# Reshaping a nanobody against the PkDa repeat protein

The starting design was a nanobody (VHH) with all three of its binding loops, CDR1 to CDR3, resting on the PkDa repeat protein from Eggerthella sp. All structures and binding outcomes here were computed, and none has been checked by experiment.

Target sequence, possibly one domain of the protein: MVSATLTSCAASDTGSRTPVTSSDQKEAAASDMTVTVSVESSAADGSVSAETSVSLPEGASAYDALMACGLDVVSESSQYGQYVSAIDGLAAGDHGDMSGWMFSVNGEAGQEACDKCKLQDGDTVLWSYSV

Starting nanobody: QVKLEESGGGLVQAGGSLRLSCAASGRTSIFNGDGWFRQTPGKERELVAAINFFGGRTHYADSVKGRFTISRDNAKSTVYLQMNSLKPEDTAVYYCAALWFGGTPGYWGPGTQVTVSS

Modelled complex:
Amino acid sequence: MVSATLTSCAASDTGSRTPVTSSDQKEAAASDMTVTVSVESSAADGSVSAETSVSLPEGASAYDALMACGLDVVSESSQYGQYVSAIDGLAAGDHGDMSGWMFSVNGEAGQEACDKCKLQDGDTVLWSYSV
Amino acid sequence: QVKLEESGGGLVQAGGSLRLSCAASGRTSIFNGDGWFRQTPGKERELVAAINFFGGRTHYADSVKGRFTISRDNAKSTVYLQMNSLKPEDTAVYYCAALWFGGTPGYWGPGTQVTVSS
Repeated sequence: MVSATLTSCAASDTGSRTPVTSSDQKEAAASDMTVTVSVESSAADGSVSAETSVSLPEGASAYDALMACGLDVVSESSQYGQYVSAIDGLAAGDHGDMSGWMFSVNGEAGQEACDKCKLQDGDTVLWSYSV
Repeated sequence: QVKLEESGGGLVQAGGSLRLSCAASGRTSIFNGDGWFRQTPGKERELVAAINFFGGRTHYADSVKGRFTISRDNAKSTVYLQMNSLKPEDTAVYYCAALWFGGTPGYWGPGTQVTVSS
């Protein structure tokens, strides 16, 4: 079954907008996955807030998911991976010298840099600004 | 997990200088930054200085501003606290900490004693 709804067909039982059918289809294992990305800044002033379902290639990271949200993301490379320093103009340090962005996946704080944290279909990624 | 180890503490005369070092090993994740805290008996640990991991933004307690300098050598995974013009009230155990976002300490070193005599 092919579902063409604007957003929620990617969150259906199959993990993509296309149902798994015969072996003649494109590879389902290499098809897109759907994740939900939430962005919040209520600890500061709430000026950045978003919730977006994104379709990503298999093996995509929490960083890839954020980059797919249509937000203005500033990031920096480090020896540990990518560090997100600003989202939509709300930057690390704007609300205290140690303020900044962090992420969690399915309620678990990221233990790796966001570009090394691989996601699975149906994951929820929360980016929250800490002060 | 990250392990922090302070060095450079000791006894110094008032007006003197010390440089504390905090060597980090096992760091596999990004913290917001590193900080130096100090504690005297009967008081809670207080933040002395912090340095953001990216961009190098620094923060100092008012009591040490202009006298202490925090810095980092990323190649050596080491954070320094240069302490100049030391006063007896700077006497404390100094702790290095890895800071989560928002400045909350996540991991601590064992501490190093600094004693400033008059």

Numbering is sequential along each chain and follows no antibody scheme. Residues belong to the nanobody unless marked as the target's.

Arg27, Ile30 and Phe53 gathered around target Tyr80, while Phe54 and Phe101 lay against target Tyr83. Arg57 and His59 met target Asp97. Ala50 and Leu99 touched target Met98, whose backbone formed hydrogen bonds with Asn32 and Gly102.

## Round 1: phenylalanine 54 to histidine, glycine 55 to histidine, glycine 102 to isoleucine

In CDR2, Phe54 rested on target Ser78 and Tyr83, and Gly55 grazed target Glu76. In CDR3, Gly102 bonded to target Met98. Predicted binding was weaker, and the variant could not be placed reliably, leaving the cause unclear.

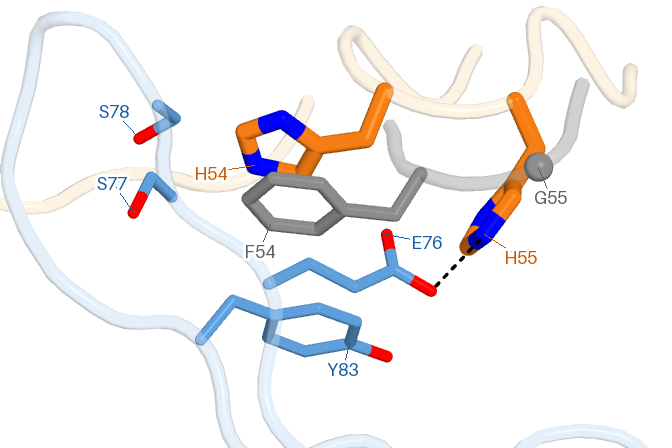
Histidines 54 and 55 are shown near target Glu76, Ser78 and Tyr83, with old side chains gray, new ones orange and target residues blue. Throughout, dashed lines are the polar contacts of just the one model drawn; only those that persist from model to model count as bonds in the text.

## Round 2: threonine 28 to asparagine

Thr28 in CDR1 had no lasting contact with the target. Predicted binding was essentially unchanged. Asparagine only brushed target Tyr80, probably too lightly to matter.

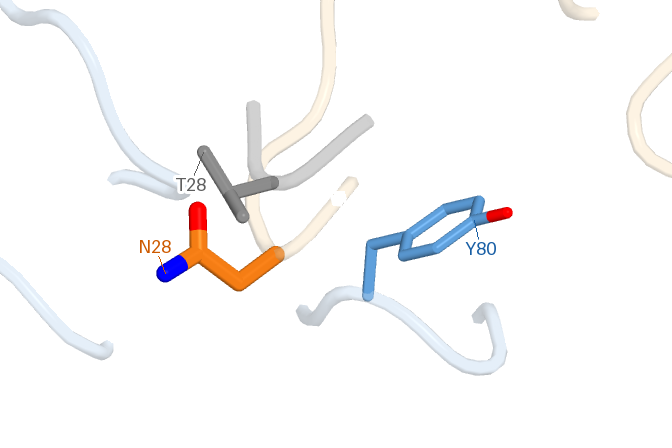
Threonine 28 to asparagine is shown beside target Tyr80.

## Round 3: phenylalanine 53 to tryptophan, phenylalanine 54 to leucine, phenylalanine 101 to histidine

Phe53 touched target Tyr80, Phe54 met target Ser78 and Tyr83, and Phe101 in CDR3 covered target Tyr83, Trp101 and Met102. The substitutions reduced predicted binding. No dependable pose emerged, perhaps because three aromatic contacts changed at once.

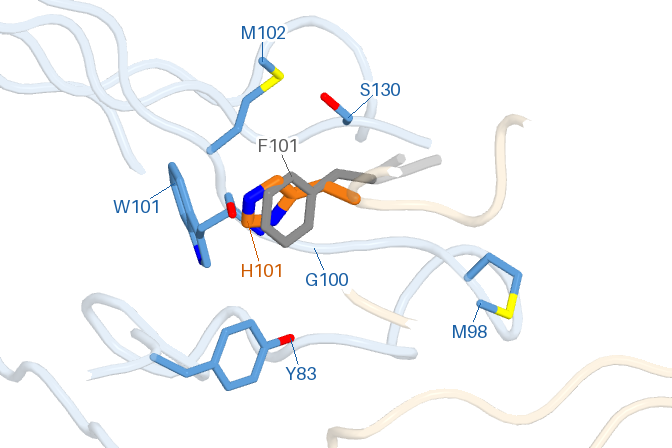
Phenylalanine 101 to histidine is overlaid on the earlier pose near target Tyr83, Trp101 and Met102.

## Round 4: threonine 28 to isoleucine, phenylalanine 101 to threonine

Thr28 had no steady partner, whereas Phe101 lay on the target's strands. Predicted binding fell, with no convincing pose. A small polar threonine may have suited that hydrophobic patch poorly, though it was not tested alone.

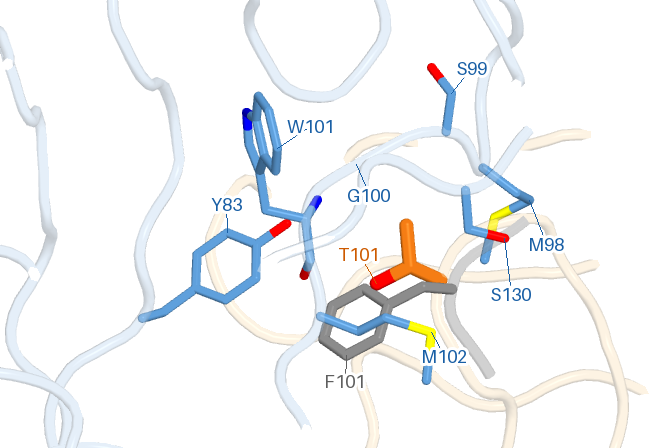
Phenylalanine 101 to threonine is shown with target Tyr83, Trp101 and Met102.

## Round 5: isoleucine 30 to leucine, isoleucine 51 to tyrosine, glycine 103 to threonine

Ile30 in CDR1 touched target Tyr80 and Ala113, Ile51 in CDR2 had no steady contact, and Gly103 in CDR3 skimmed target Met98. This variant had weaker predicted binding. Its placement was too uncertain to reveal why.

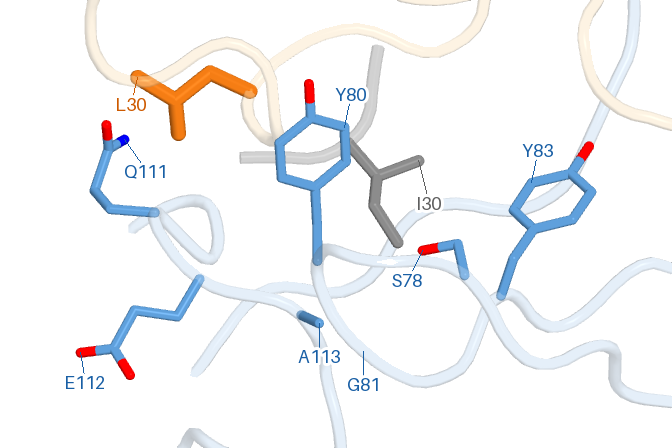
Isoleucine 30 to leucine is overlaid on the earlier pose near target Tyr80 and Ala113.

## Round 6: glycine 102 to serine

Gly102 shared a backbone-to-backbone hydrogen bond with target Met98. Predicted binding was reduced, and no reliable pose was found. Glycine permits close approaches and unusual backbone angles, so even a small side chain may have disturbed this bond.

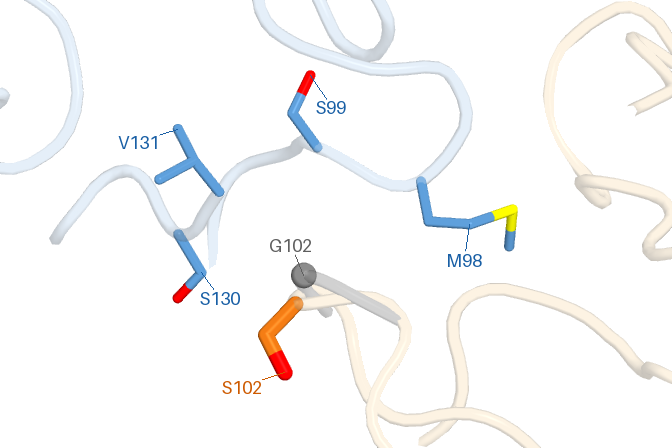
Glycine 102 to serine is overlaid on the earlier pose near target Met98 and Ser99.

## Round 7: phenylalanine 54 to arginine

Phe54 leaned on target Ser78 and Tyr83. Arginine weakened predicted binding and left the pose uncertain. A flexible, charged chain was probably a poor replacement for a ring against the target's tyrosine.

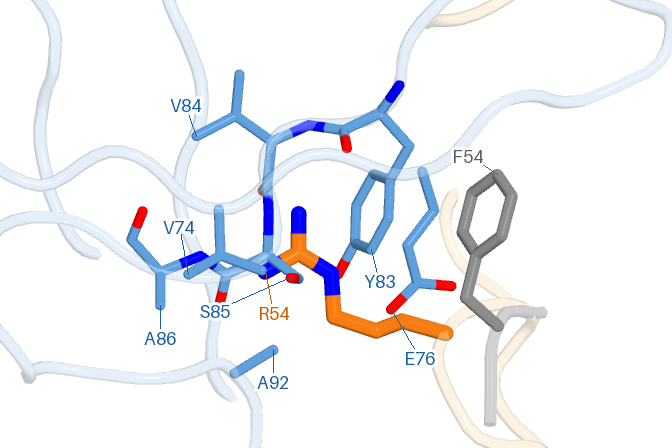
Phenylalanine 54 to arginine is overlaid on the earlier pose near target Glu76 and Tyr83.

## Round 8: serine 29 to threonine

Ser29 in CDR1 lightly touched target Tyr80 and Gln111. Predicted binding stayed about level, so the starting design remained the running best. Threonine settled against target Gln111 and Glu112, and Asn52 bonded to the backbone of target Asp97, but His59 lost its hold on that aspartate. Gains and losses may have cancelled.

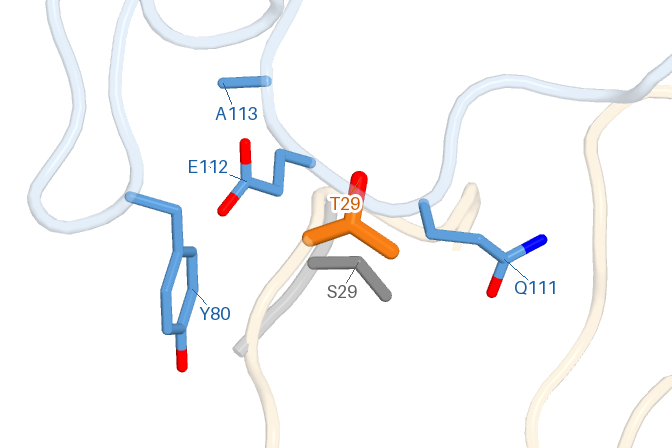
Serine 29 to threonine is shown with target Tyr80, Gln111 and Glu112.

## Round 9: threonine 28 to asparagine, glycine 55 to glutamate, phenylalanine 101 to proline

Thr28 lacked a partner, Gly55 grazed target Glu76, and Phe101 covered target Tyr83, Trp101 and Met102. Predicted binding was much stronger, and all three substitutions entered the running best.

Asn28 met target Glu112, Glu55 lay against target Tyr83 and hydrogen-bonded to it, and Pro101 sat on target Gly100, Trp101 and Met102. Ser29 gained hydrogen bonds to the target backbone at Tyr80 and Gln82. Glutamate can accept a bond from a tyrosine hydroxyl, and proline may have stiffened CDR3 while keeping a nonpolar contact, but their contributions were not separated.

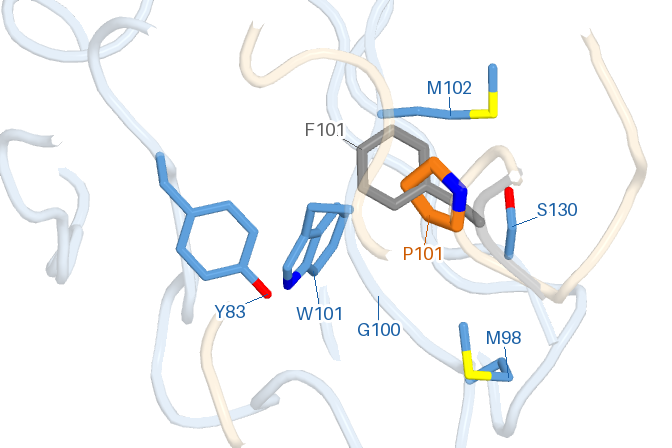
Phenylalanine 101 to proline is shown with target Gly100, Trp101 and Met102.

## Round 10: asparagine 32 to serine, phenylalanine 54 to tryptophan, histidine 59 to tyrosine

Asn32 in CDR1 bonded to the backbone of target Met98, while in CDR2 Phe54 touched target Tyr83 and His59 touched target Asp97. Predicted binding declined. Trp54 spanned target Ser78, Tyr80 and Tyr83, but the shorter Ser32 lost the hydrogen bond and Tyr59 had no steady contact. Losses on the target's Asp97–Met98 loop plausibly outweighed the larger ring's reach.

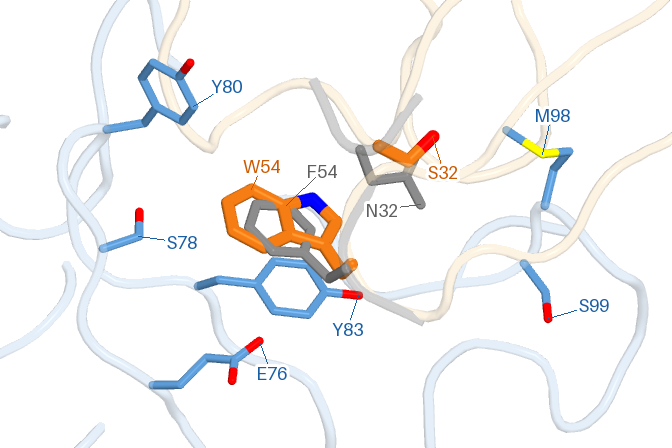
Phenylalanine 54 to tryptophan and asparagine 32 to serine are shown with target Tyr80, Tyr83 and Met98.

## Round 11: isoleucine 30 to valine, asparagine 32 to tyrosine

Ile30 now lay along target Gly110, Gln111 and Glu112, and Asn32 still bonded to target Met98. The pair improved predicted binding and was carried forward.

The pose shifted, with Val30 on target Tyr80. Tyr32 rested on target Met98 and hydrogen-bonded to the backbone of target Asp97. Phe31 gained target Met102 and Glu112, while Ser29 traded target Tyr80 for Glu112. Tyrosine plausibly suited its site by offering a ring to methionine and a hydroxyl to the backbone, although either substitution could have driven the gain.

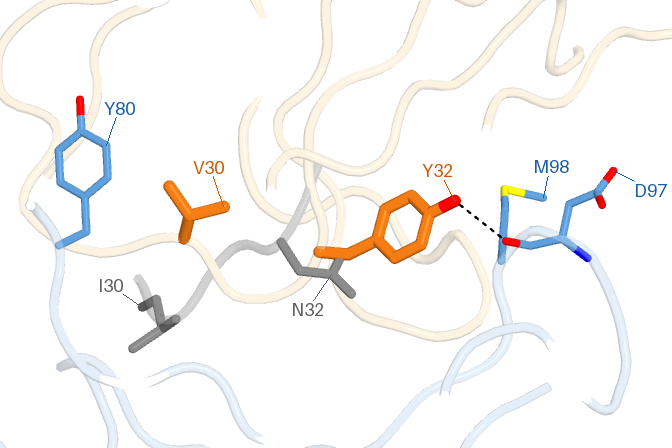
Isoleucine 30 to valine and asparagine 32 to tyrosine are shown near target Tyr80, Asp97 and Met98, with the old binder laid onto the new pose.

## Round 12: serine 29 to tyrosine, tyrosine 32 to asparagine

Ser29 touched target Glu112, and Tyr32 held target Asp97 and Met98. Predicted binding was weaker. Tyr29 reached target Gln82, Tyr83 and Ala113, but Asn32 made only glancing contacts and Phe31 left target Met102 and Glu112. The new ring apparently could not repay those losses.

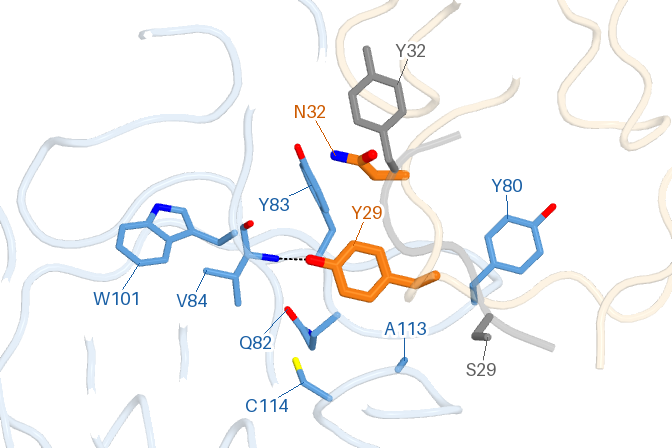
Serine 29 to tyrosine and tyrosine 32 to asparagine are shown with target Gln82, Tyr83 and Ala113.

## Round 13: serine 29 to tyrosine, aspartate 34 to methionine

Ser29 rested on target Glu112, while Asp34, also in CDR1, had no steady target contact. Predicted binding dropped sharply. Without a trustworthy pose, the contacts offered no explanation.

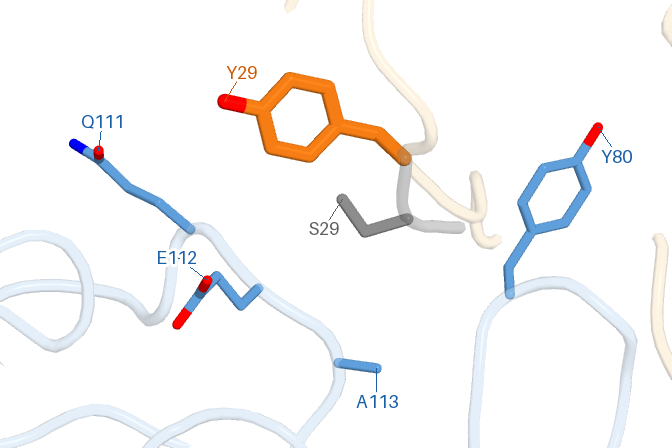
Serine 29 to tyrosine is overlaid on the earlier pose near target Gln111 and Glu112.

## Round 14: serine 29 to tyrosine, glycine 103 to leucine

Ser29 met target Glu112, and Gly103 skimmed target Met98. Predicted binding was greatly reduced. Tyr29 lay on target Gln111 and Glu112, and Leu103 on target Met98, but Phe31 and the framework residue Leu47 lost contacts. The added bulk may have displaced them.

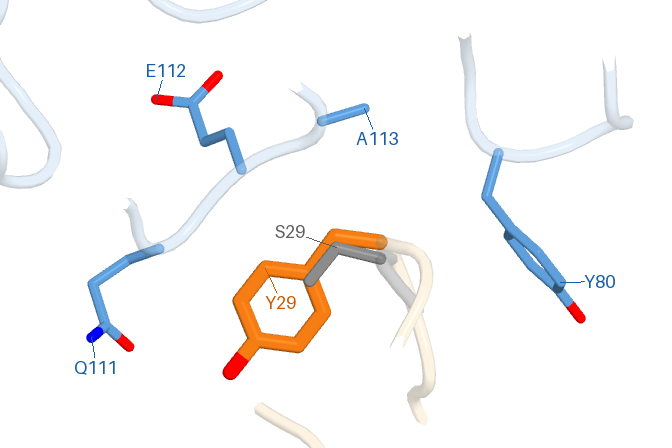
Serine 29 to tyrosine is shown with target Gln111 and Glu112.

## Round 15: tyrosine 32 to asparagine, glycine 103 to leucine

Tyr32 engaged target Asp97 and Met98, and Gly103 just reached the latter. Much weaker predicted binding followed. In a shifted pose, Leu103 touched target Met98, Asn32 only brushed target Met98 and Ser99, and Phe31 left target Met102. Either substitution could have unsettled the fit around the target's Met98.

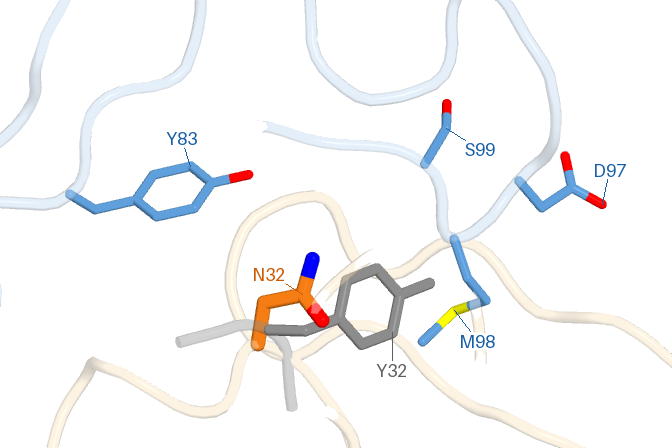
Tyrosine 32 to asparagine is shown with target Asp97, Met98 and Ser99.

## Round 16: glycine 103 to leucine

Gly103 made only faint contact with target Met98. On its own, leucine greatly reduced predicted binding. It pressed against that methionine, but Leu47 lost its contact there, Tyr32 lost its bond to target Asp97, and Phe31 left target Glu112. Leucine probably crowded out better interactions, which could also account for the previous two rounds.

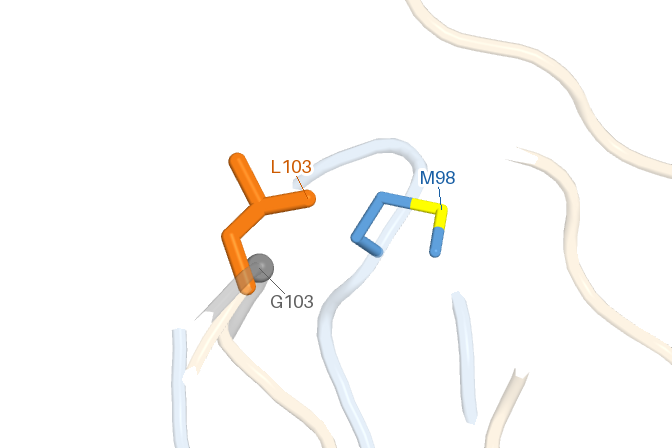
Glycine 103 to leucine is shown beside target Met98.

## Round 17: glycine 106 to phenylalanine

Gly106 in CDR3 had no steady contact with the target. Predicted binding was stronger, and the variant became the running best. Phe106 made no steady contact either, but Trp100 gained one with target Met102. The effect was probably indirect, perhaps through support for the shape of CDR3.

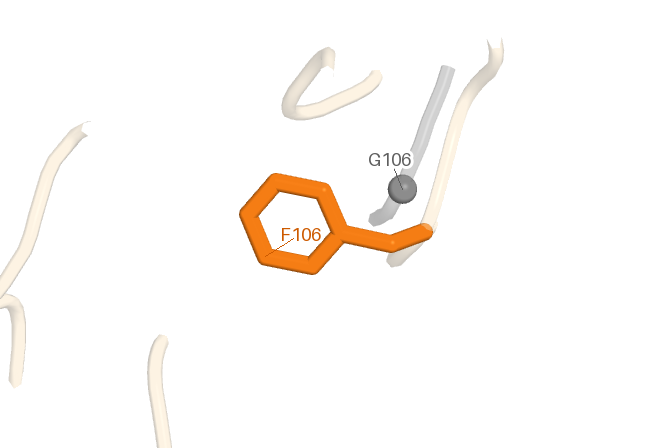
Glycine 106 to phenylalanine is shown with no target residue close enough to draw.

## The final design and what the target wants

The best design came from round 17, with far stronger predicted binding than the start. It carried Asn28, Glu55 and Pro101 from round 9, Val30 and Tyr32 from round 11, and Phe106.

Final nanobody: QVKLEESGGGLVQAGGSLRLSCAASGRNSVFYGDGWFRQTPGKERELVAAINFFEGRTHYADSVKGRFTISRDNAKSTVYLQMNSLKPEDTAVYYCAALWPGGTPFYWGPGTQVTVSS

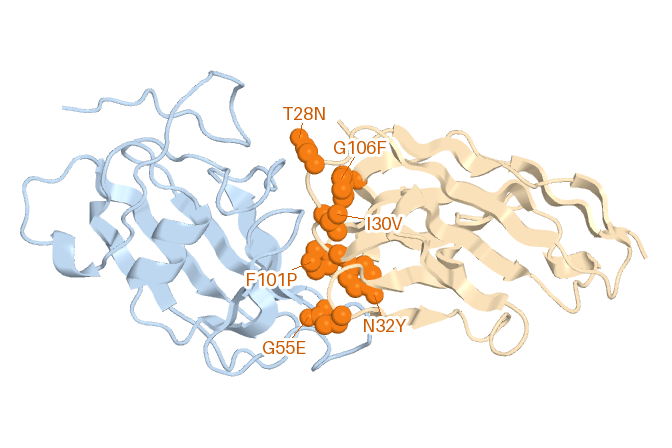
The final complex is shown with the target pale blue, the binder pale orange and the substituted side chains as orange spheres.

The predictions favored a binder that held three patches. At target Tyr80 and Tyr83, they favored nonpolar contact from Val30, Phe53 and Phe54, with a hydrogen-bond acceptor at position 55. At target Asp97 and Met98, they favored hydrogen bonds from Tyr32, Arg57, His59 and the backbone of Gly102, with Tyr32, Leu47 and Ala50 around the methionine. At target Met102, they favored the rings of Phe31, Trp100 and Pro101, possibly supported by Phe106. Of the retained substitutions, only Phe106 improved predicted binding in isolation, and the rest earned their places in groups.

The predictions argued against arginine at 54 and against replacing the glycines at 102 and 103. Tyrosine at 29 and polar residues at 101 also fared poorly, though only in combinations. A larger side chain that added a contact was often disfavored when its neighbours lost theirs.